Scientist: What surface does the binder cover on this target, a bacterial L-rhamnose mutarotase?

Target sequence: MQKFGQVIRLKPEHYDEYVKAHAEVWPEVLAQIKASHIQNYSIFHHDGLLFAYFEYVGHDFEGDMAAMAADPITQKWWAWMKPMQQPLPEAGEAWWQNMEQVFELN

Starting 88-residue minibinder: SEEEEEEMLKAFQNQIKILEEPDFLKDFSEEQLKTFVKAFIIIIKRLKKSKNAGSARAKYLIKEFPKIIKKMIKLIKKKKKKKKKKKQ

Colleague: Mostly a helical, alanine-rich stretch of the target, with Asp60 and Glu62 at one end and Pro72, Gln75 and Lys76 toward the other. The binder's first two helices and their connecting loop lie over it. All structures here, and all judgments of whether binding rises, falls or holds, are computed rather than measured.

Scientist: With the starting design as the baseline, what does p.Ile18Arg do? The binder's Ile18, in helix 1, rests on target Pro72.

Colleague: It is predicted to leave binding about the same. Arginine only grazes target Pro72 and Ile73, though binder Phe28 now reaches the proline and may compensate.

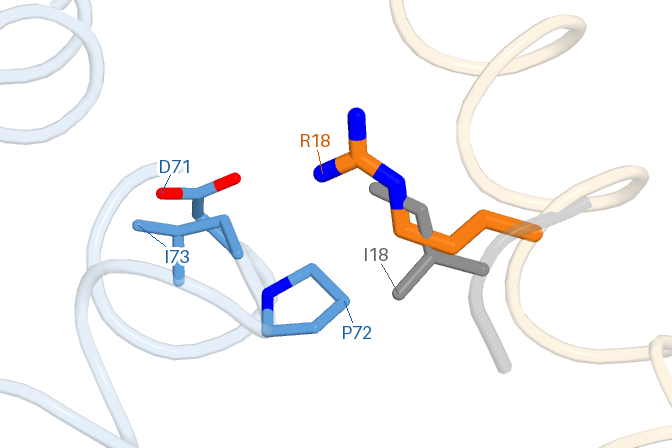
Binder edit p.Ile18Arg near target Asp71, Pro72 and Ile73, with the old side chain gray, the new one orange and target residues blue. Each close-up shows one of several predicted models, with close polar atoms joined by dashes; only those that persist from model to model count as bonds in the text.

Scientist: Neighboring binder Leu19 also meets target Pro72. What about p.Leu19Gly?

Colleague: That variant is predicted to bind far worse, and no reliable placement emerges. Glycine removes the nonpolar contact and may loosen the helix.

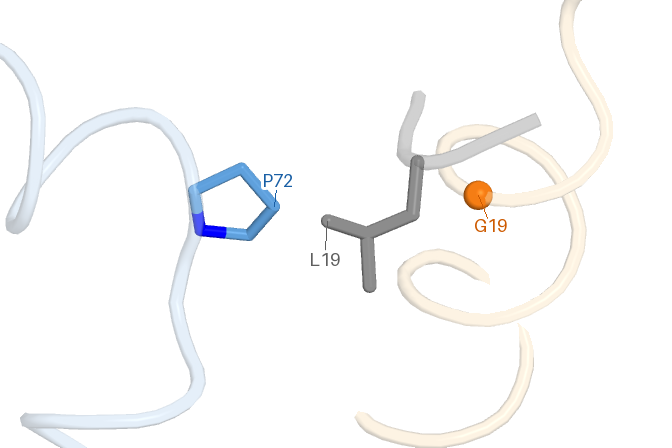
Edit p.Leu19Gly beside target Pro72.

Scientist: In helix 2, binder Ile42 lies against target Glu62 and Ala66. And p.Ile42Ala?

Colleague: It is predicted to weaken binding greatly, leaving the binder's position uncertain. A methyl group is probably too short to reach those partners.

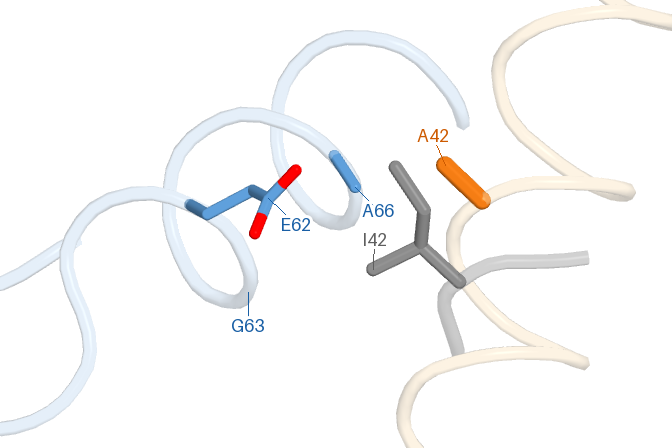
Edit p.Ile42Ala with target Glu62, Gly63 and Ala66.

Scientist: Binder Ile43 touches target Ala66 too. How does p.Ile43Tyr fare?

Colleague: Predicted binding hardly changes. The ring covers target Ala66 and Ala67, but binder Phe12 and Ala39 lose alanine contacts, so gains and losses may cancel.

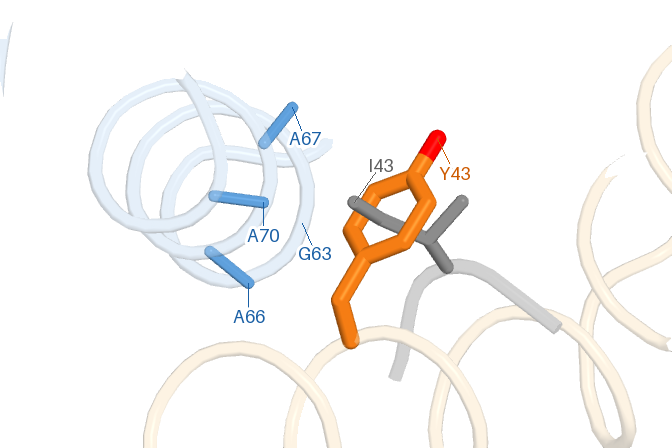
Edit p.Ile43Tyr with target Ala66 and Ala67.

Scientist: What if p.Leu19Asp replaces the leucine facing target Pro72?

Colleague: Binding is predicted to weaken sharply, with no dependable arrangement of the complex. Together with glycine, this suggests the proline ring needs a hydrophobic partner here.

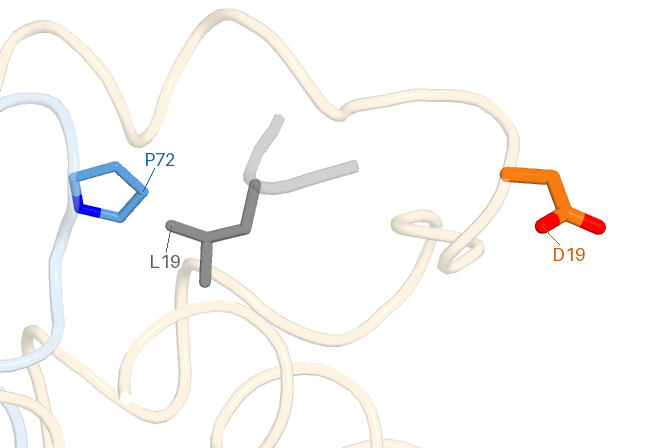
Edit p.Leu19Asp, overlaid on the baseline's pose, beside target Pro72.

Scientist: Binder Phe36, in helix 2, spans target Ala70, Pro72 and Gln75. What happens with p.Phe36Ile?

Colleague: It is predicted to bind worse. Isoleucine keeps Ala70 and Gln75 but misses Pro72, and binder Arg46 loses its salt bridge to target Asp64. The broader ring probably bridges this patch better.

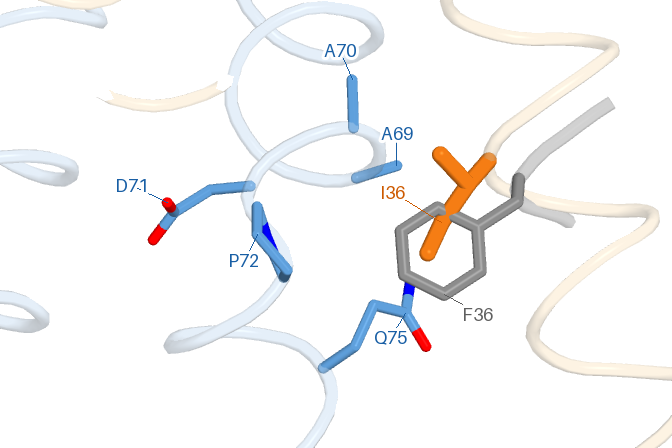
Edit p.Phe36Ile with target Ala70, Pro72 and Gln75.

Scientist: In helix 1, binder Gln15 leans on target Pro72. What does p.Gln15Asn bring?

Colleague: It is predicted to strengthen binding greatly and becomes the baseline. Asparagine keeps the proline contact and hydrogen-bonds to the backbone of target Ala70, probably because the shorter side chain places its amide well. Elsewhere, binder Gln32 reaches target Ala79, and binder Arg46 trades target Gly63 and Asp64 for a salt bridge with Glu62.

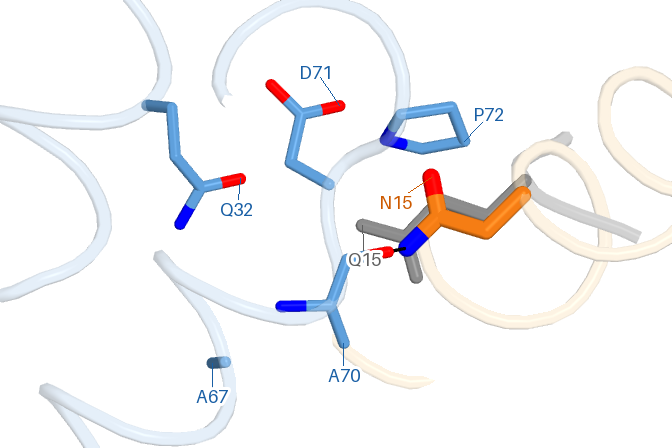
Edit p.Gln15Asn with target Ala70, Asp71 and Pro72.

Scientist: Binder Ala39, in helix 2, nestles among target Ala66, Ala69 and Ala70. What about p.Ala39Trp?

Colleague: The variant is predicted to bind much worse and has no trustworthy placement. Alanines let helices approach closely, which probably leaves no room for tryptophan.

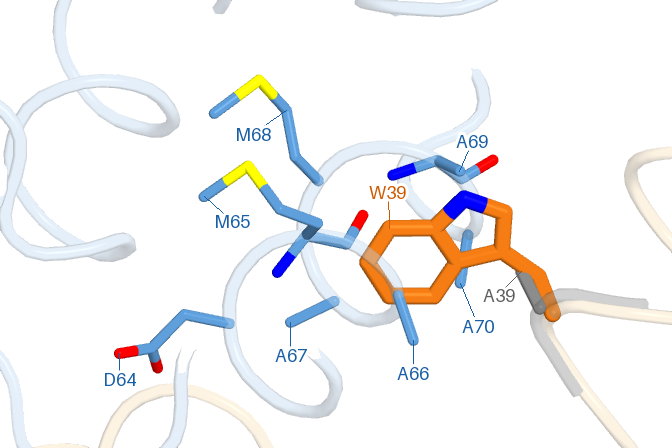
Edit p.Ala39Trp, overlaid on the baseline's pose, with target Ala66, Ala69 and Ala70.

Scientist: Back at binder Ile18, on target Pro72, how does p.Ile18Trp do?

Colleague: It is predicted to weaken binding severely. Tryptophan contacts target Ile73 instead, and binder Asn15 loses its hydrogen bond, suggesting that helix 1 sits differently.

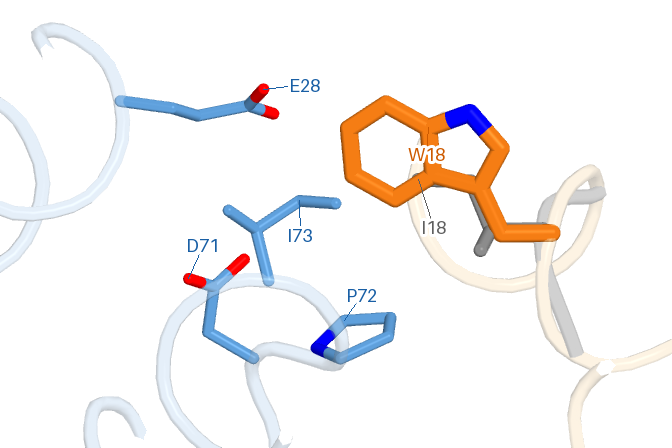
Edit p.Ile18Trp with target Pro72 and Ile73.

Scientist: And p.Ile18Lys, replacing the same proline contact?

Colleague: This too is predicted to bind far worse. Lysine also moves to target Ile73, and the binder's Asn15 bond disappears. Isoleucine may help hold that bond in place, which could explain why arginine is tolerated in the starting design, where there is no such bond to lose.

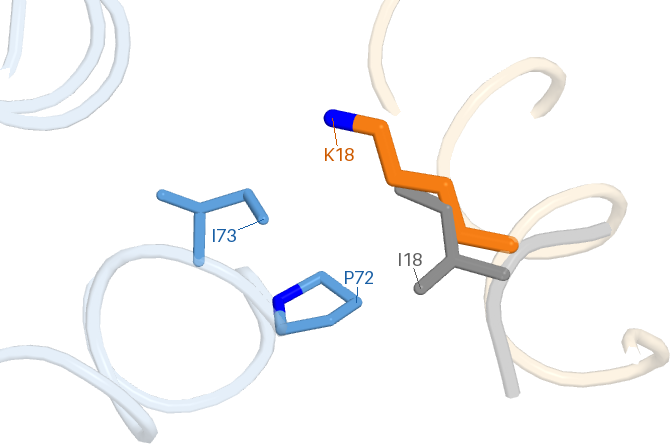
Edit p.Ile18Lys with target Pro72 and Ile73.

Scientist: In the loop, binder Phe28 covers target Gln75 and Lys76. What does p.Phe28Arg change?

Colleague: Predicted binding stays roughly level. Arginine merely brushes Lys76, but binder Gln32 and Thr35 pick up contacts with target Gln75, perhaps making up the difference.

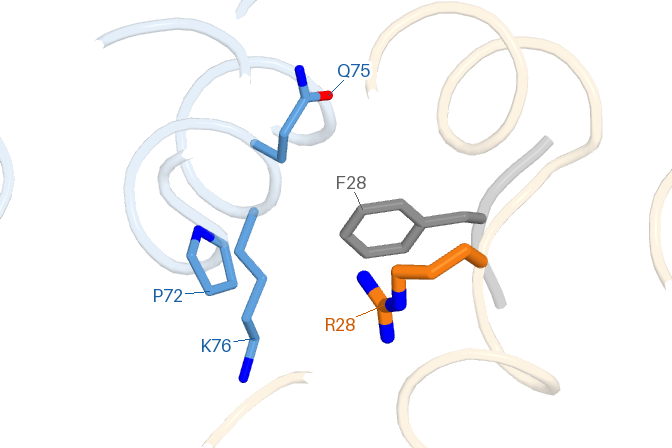
Edit p.Phe28Arg with target Gln75 and Lys76.

Scientist: What about p.Ile43Trp, where isoleucine meets target Ala66?

Colleague: That is predicted to weaken binding. Tryptophan spreads over target Gly63, Ala66 and Ala67 and hydrogen-bonds to the Gly63 backbone, while binder Arg46 lies less closely against target Asp60. Since tyrosine is tolerated on the starting design, these contacts don't clearly explain the decline.

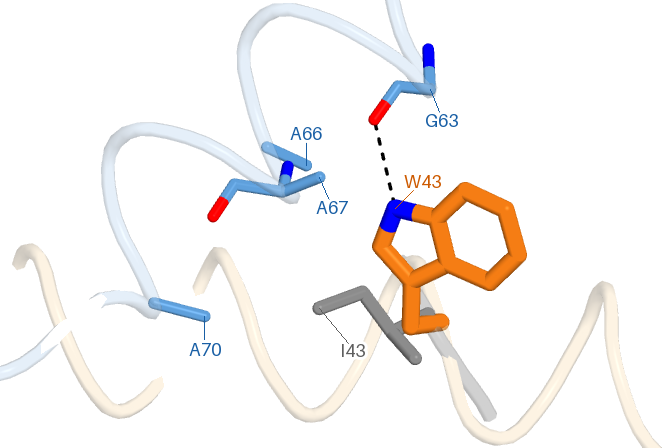
Edit p.Ile43Trp with target Gly63, Ala66 and Ala67.

Scientist: And p.Ile43Glu, at that same Ala66 contact?

Colleague: It is predicted to bind much worse. Glutamate shifts to target Ala67 and Ala70, hydrogen-bonding to the Ala67 backbone. Binder Asn15 swaps its bond from target Ala70 to Asp71, and binder Ile18 leaves Pro72. A charge among these alanines probably disturbs the whole fit.

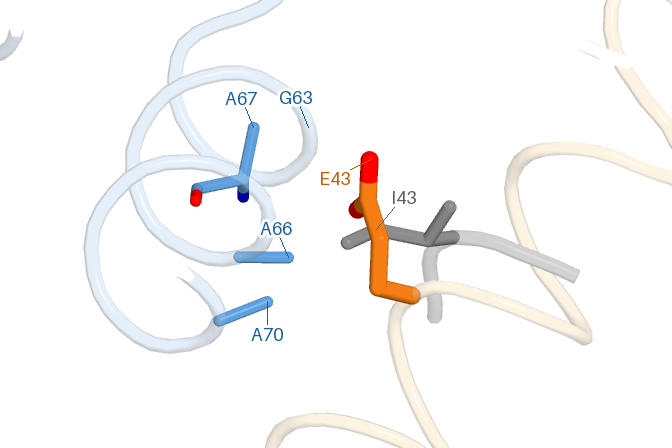
Edit p.Ile43Glu with target Ala66, Ala67 and Ala70.

Scientist: How does p.Ile42Gly fare, replacing the isoleucine against target Glu62 and Ala66?

Colleague: A large weakening of binding is predicted. Glycine makes no lasting contact, and binder Ala39 and Phe40 both lose target Ala70. As with alanine, the missing bulk seems to matter.

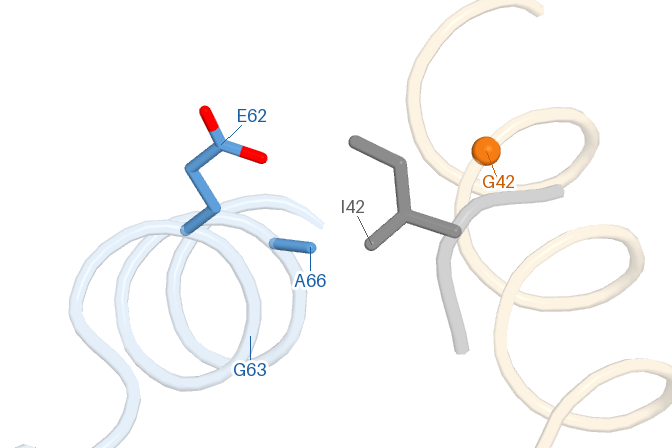
Edit p.Ile42Gly with target Glu62, Gly63 and Ala66.

Scientist: Early in helix 2, binder Gln32 touches target Ala79. What does p.Gln32Ser do?

Colleague: The variant is predicted to bind better, so it is carried forward as the baseline. Serine only skims target Gln75, and the contacts don't explain the gain.

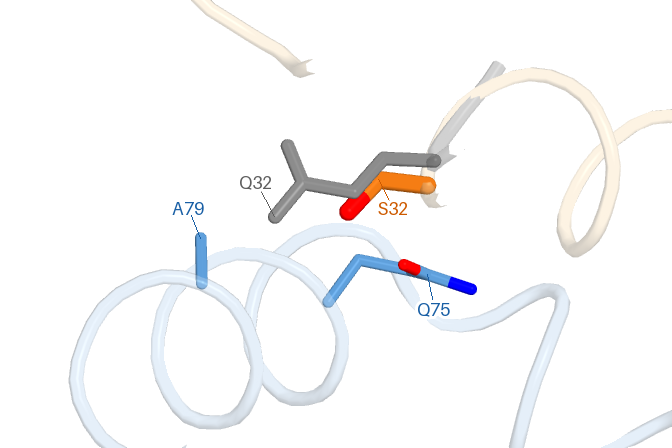
Edit p.Gln32Ser with target Gln75 and Ala79.

Scientist: Binder Ile76, in helix 3, has no lasting target contact. What about p.Ile76Ala?

Colleague: Binding is predicted to be essentially unchanged. Alanine makes no steady contact either, as fits a position away from the interface.

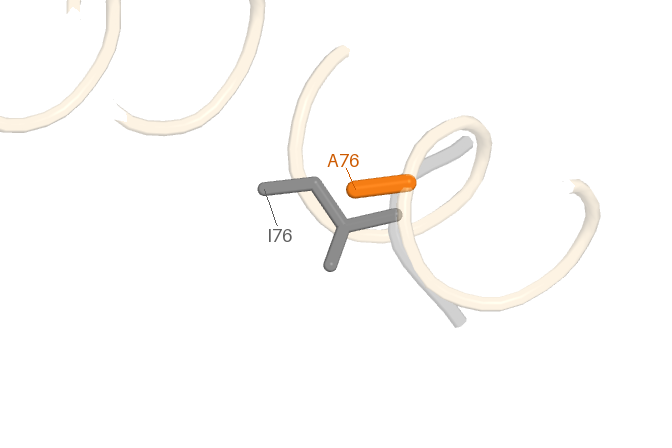
Edit p.Ile76Ala, with no target residue near enough to draw.

Scientist: Binder Asn15 bonds to the backbone of target Ala70 and touches Pro72. And p.Asn15Ile?

Colleague: It is predicted to weaken binding. Isoleucine contacts target Ala70, Asp71 and Pro72, but its side chain cannot hydrogen-bond, and the added nonpolar contact apparently doesn't repay that loss.

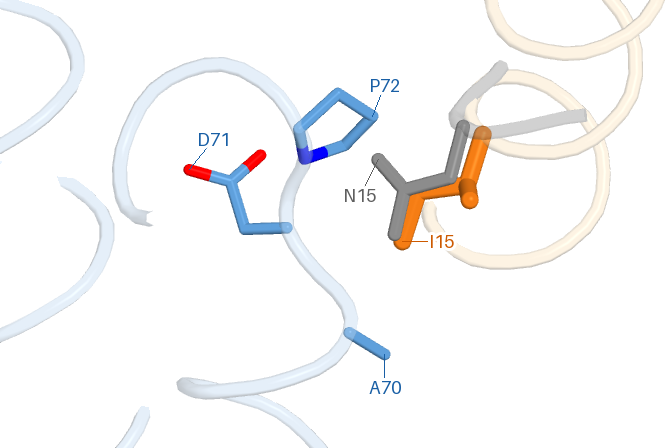
Edit p.Asn15Ile with target Ala70, Asp71 and Pro72.

Scientist: Binder Thr35, in helix 2, lightly brushes target Ala69 and Gln75. How about p.Thr35Glu?

Colleague: Predicted binding holds about steady, so the baseline stays. Glutamate hydrogen-bonds to target Gln75 and forms a salt bridge with Lys82, but those bonds may only offset the cost of giving up water.

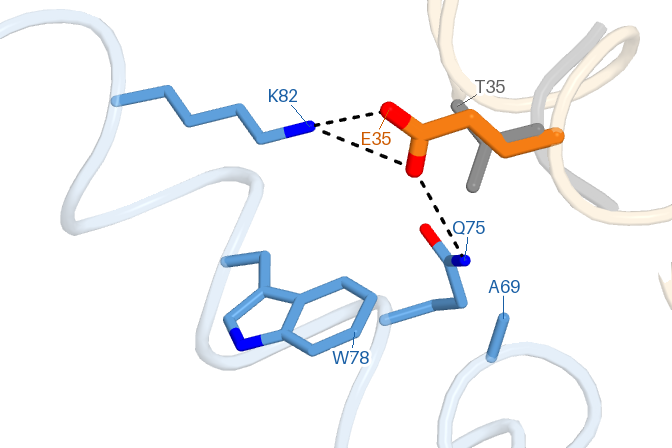
Edit p.Thr35Glu with target Gln75 and Lys82.

Scientist: Which design comes out best overall?

Colleague: The one carrying p.Gln15Asn and p.Gln32Ser. It is predicted to bind far better than the start, with a confidently modelled interface.

Final sequence: SEEEEEEMLKAFQNNIKILEEPDFLKDFSEESLKTFVKAFIIIIKRLKKSKNAGSARAKYLIKEFPKIIKKMIKLIKKKKKKKKKKKQ

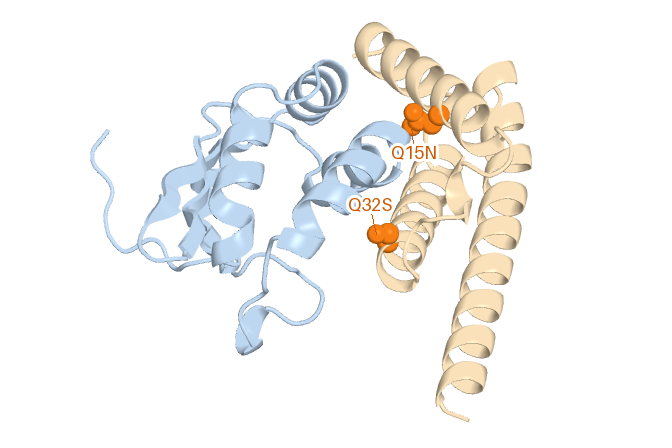
The final complex, with the target pale blue, the binder pale orange and the changed side chains as orange spheres.

Scientist: So what does this target want from a binder?

Colleague: The predictions favor nonpolar cover for target Pro72 from binder Ile18, Leu19 and Phe36, beside an Asn15 that hydrogen-bonds to the backbone of target Ala70. Along the target's alanines, they favor a small binder Ala39, a substantial Ile42 and an uncharged residue at 43, with isoleucine preferred to tryptophan. At binder position 32, serine is preferred to glutamine.

Binder Phe12, Phe24 and Phe40 add nonpolar contact, and Arg46 pairs with target Asp60 and Glu62, though no variant tests those four binder positions. Binder positions 28, 35 and 76 each tolerate the one substitution tried.

The predictions argue against shrinking binder positions 19, 36 or 42, crowding 39, putting an acid at 19 or 43, and any edit that costs Asn15 its backbone hydrogen bond.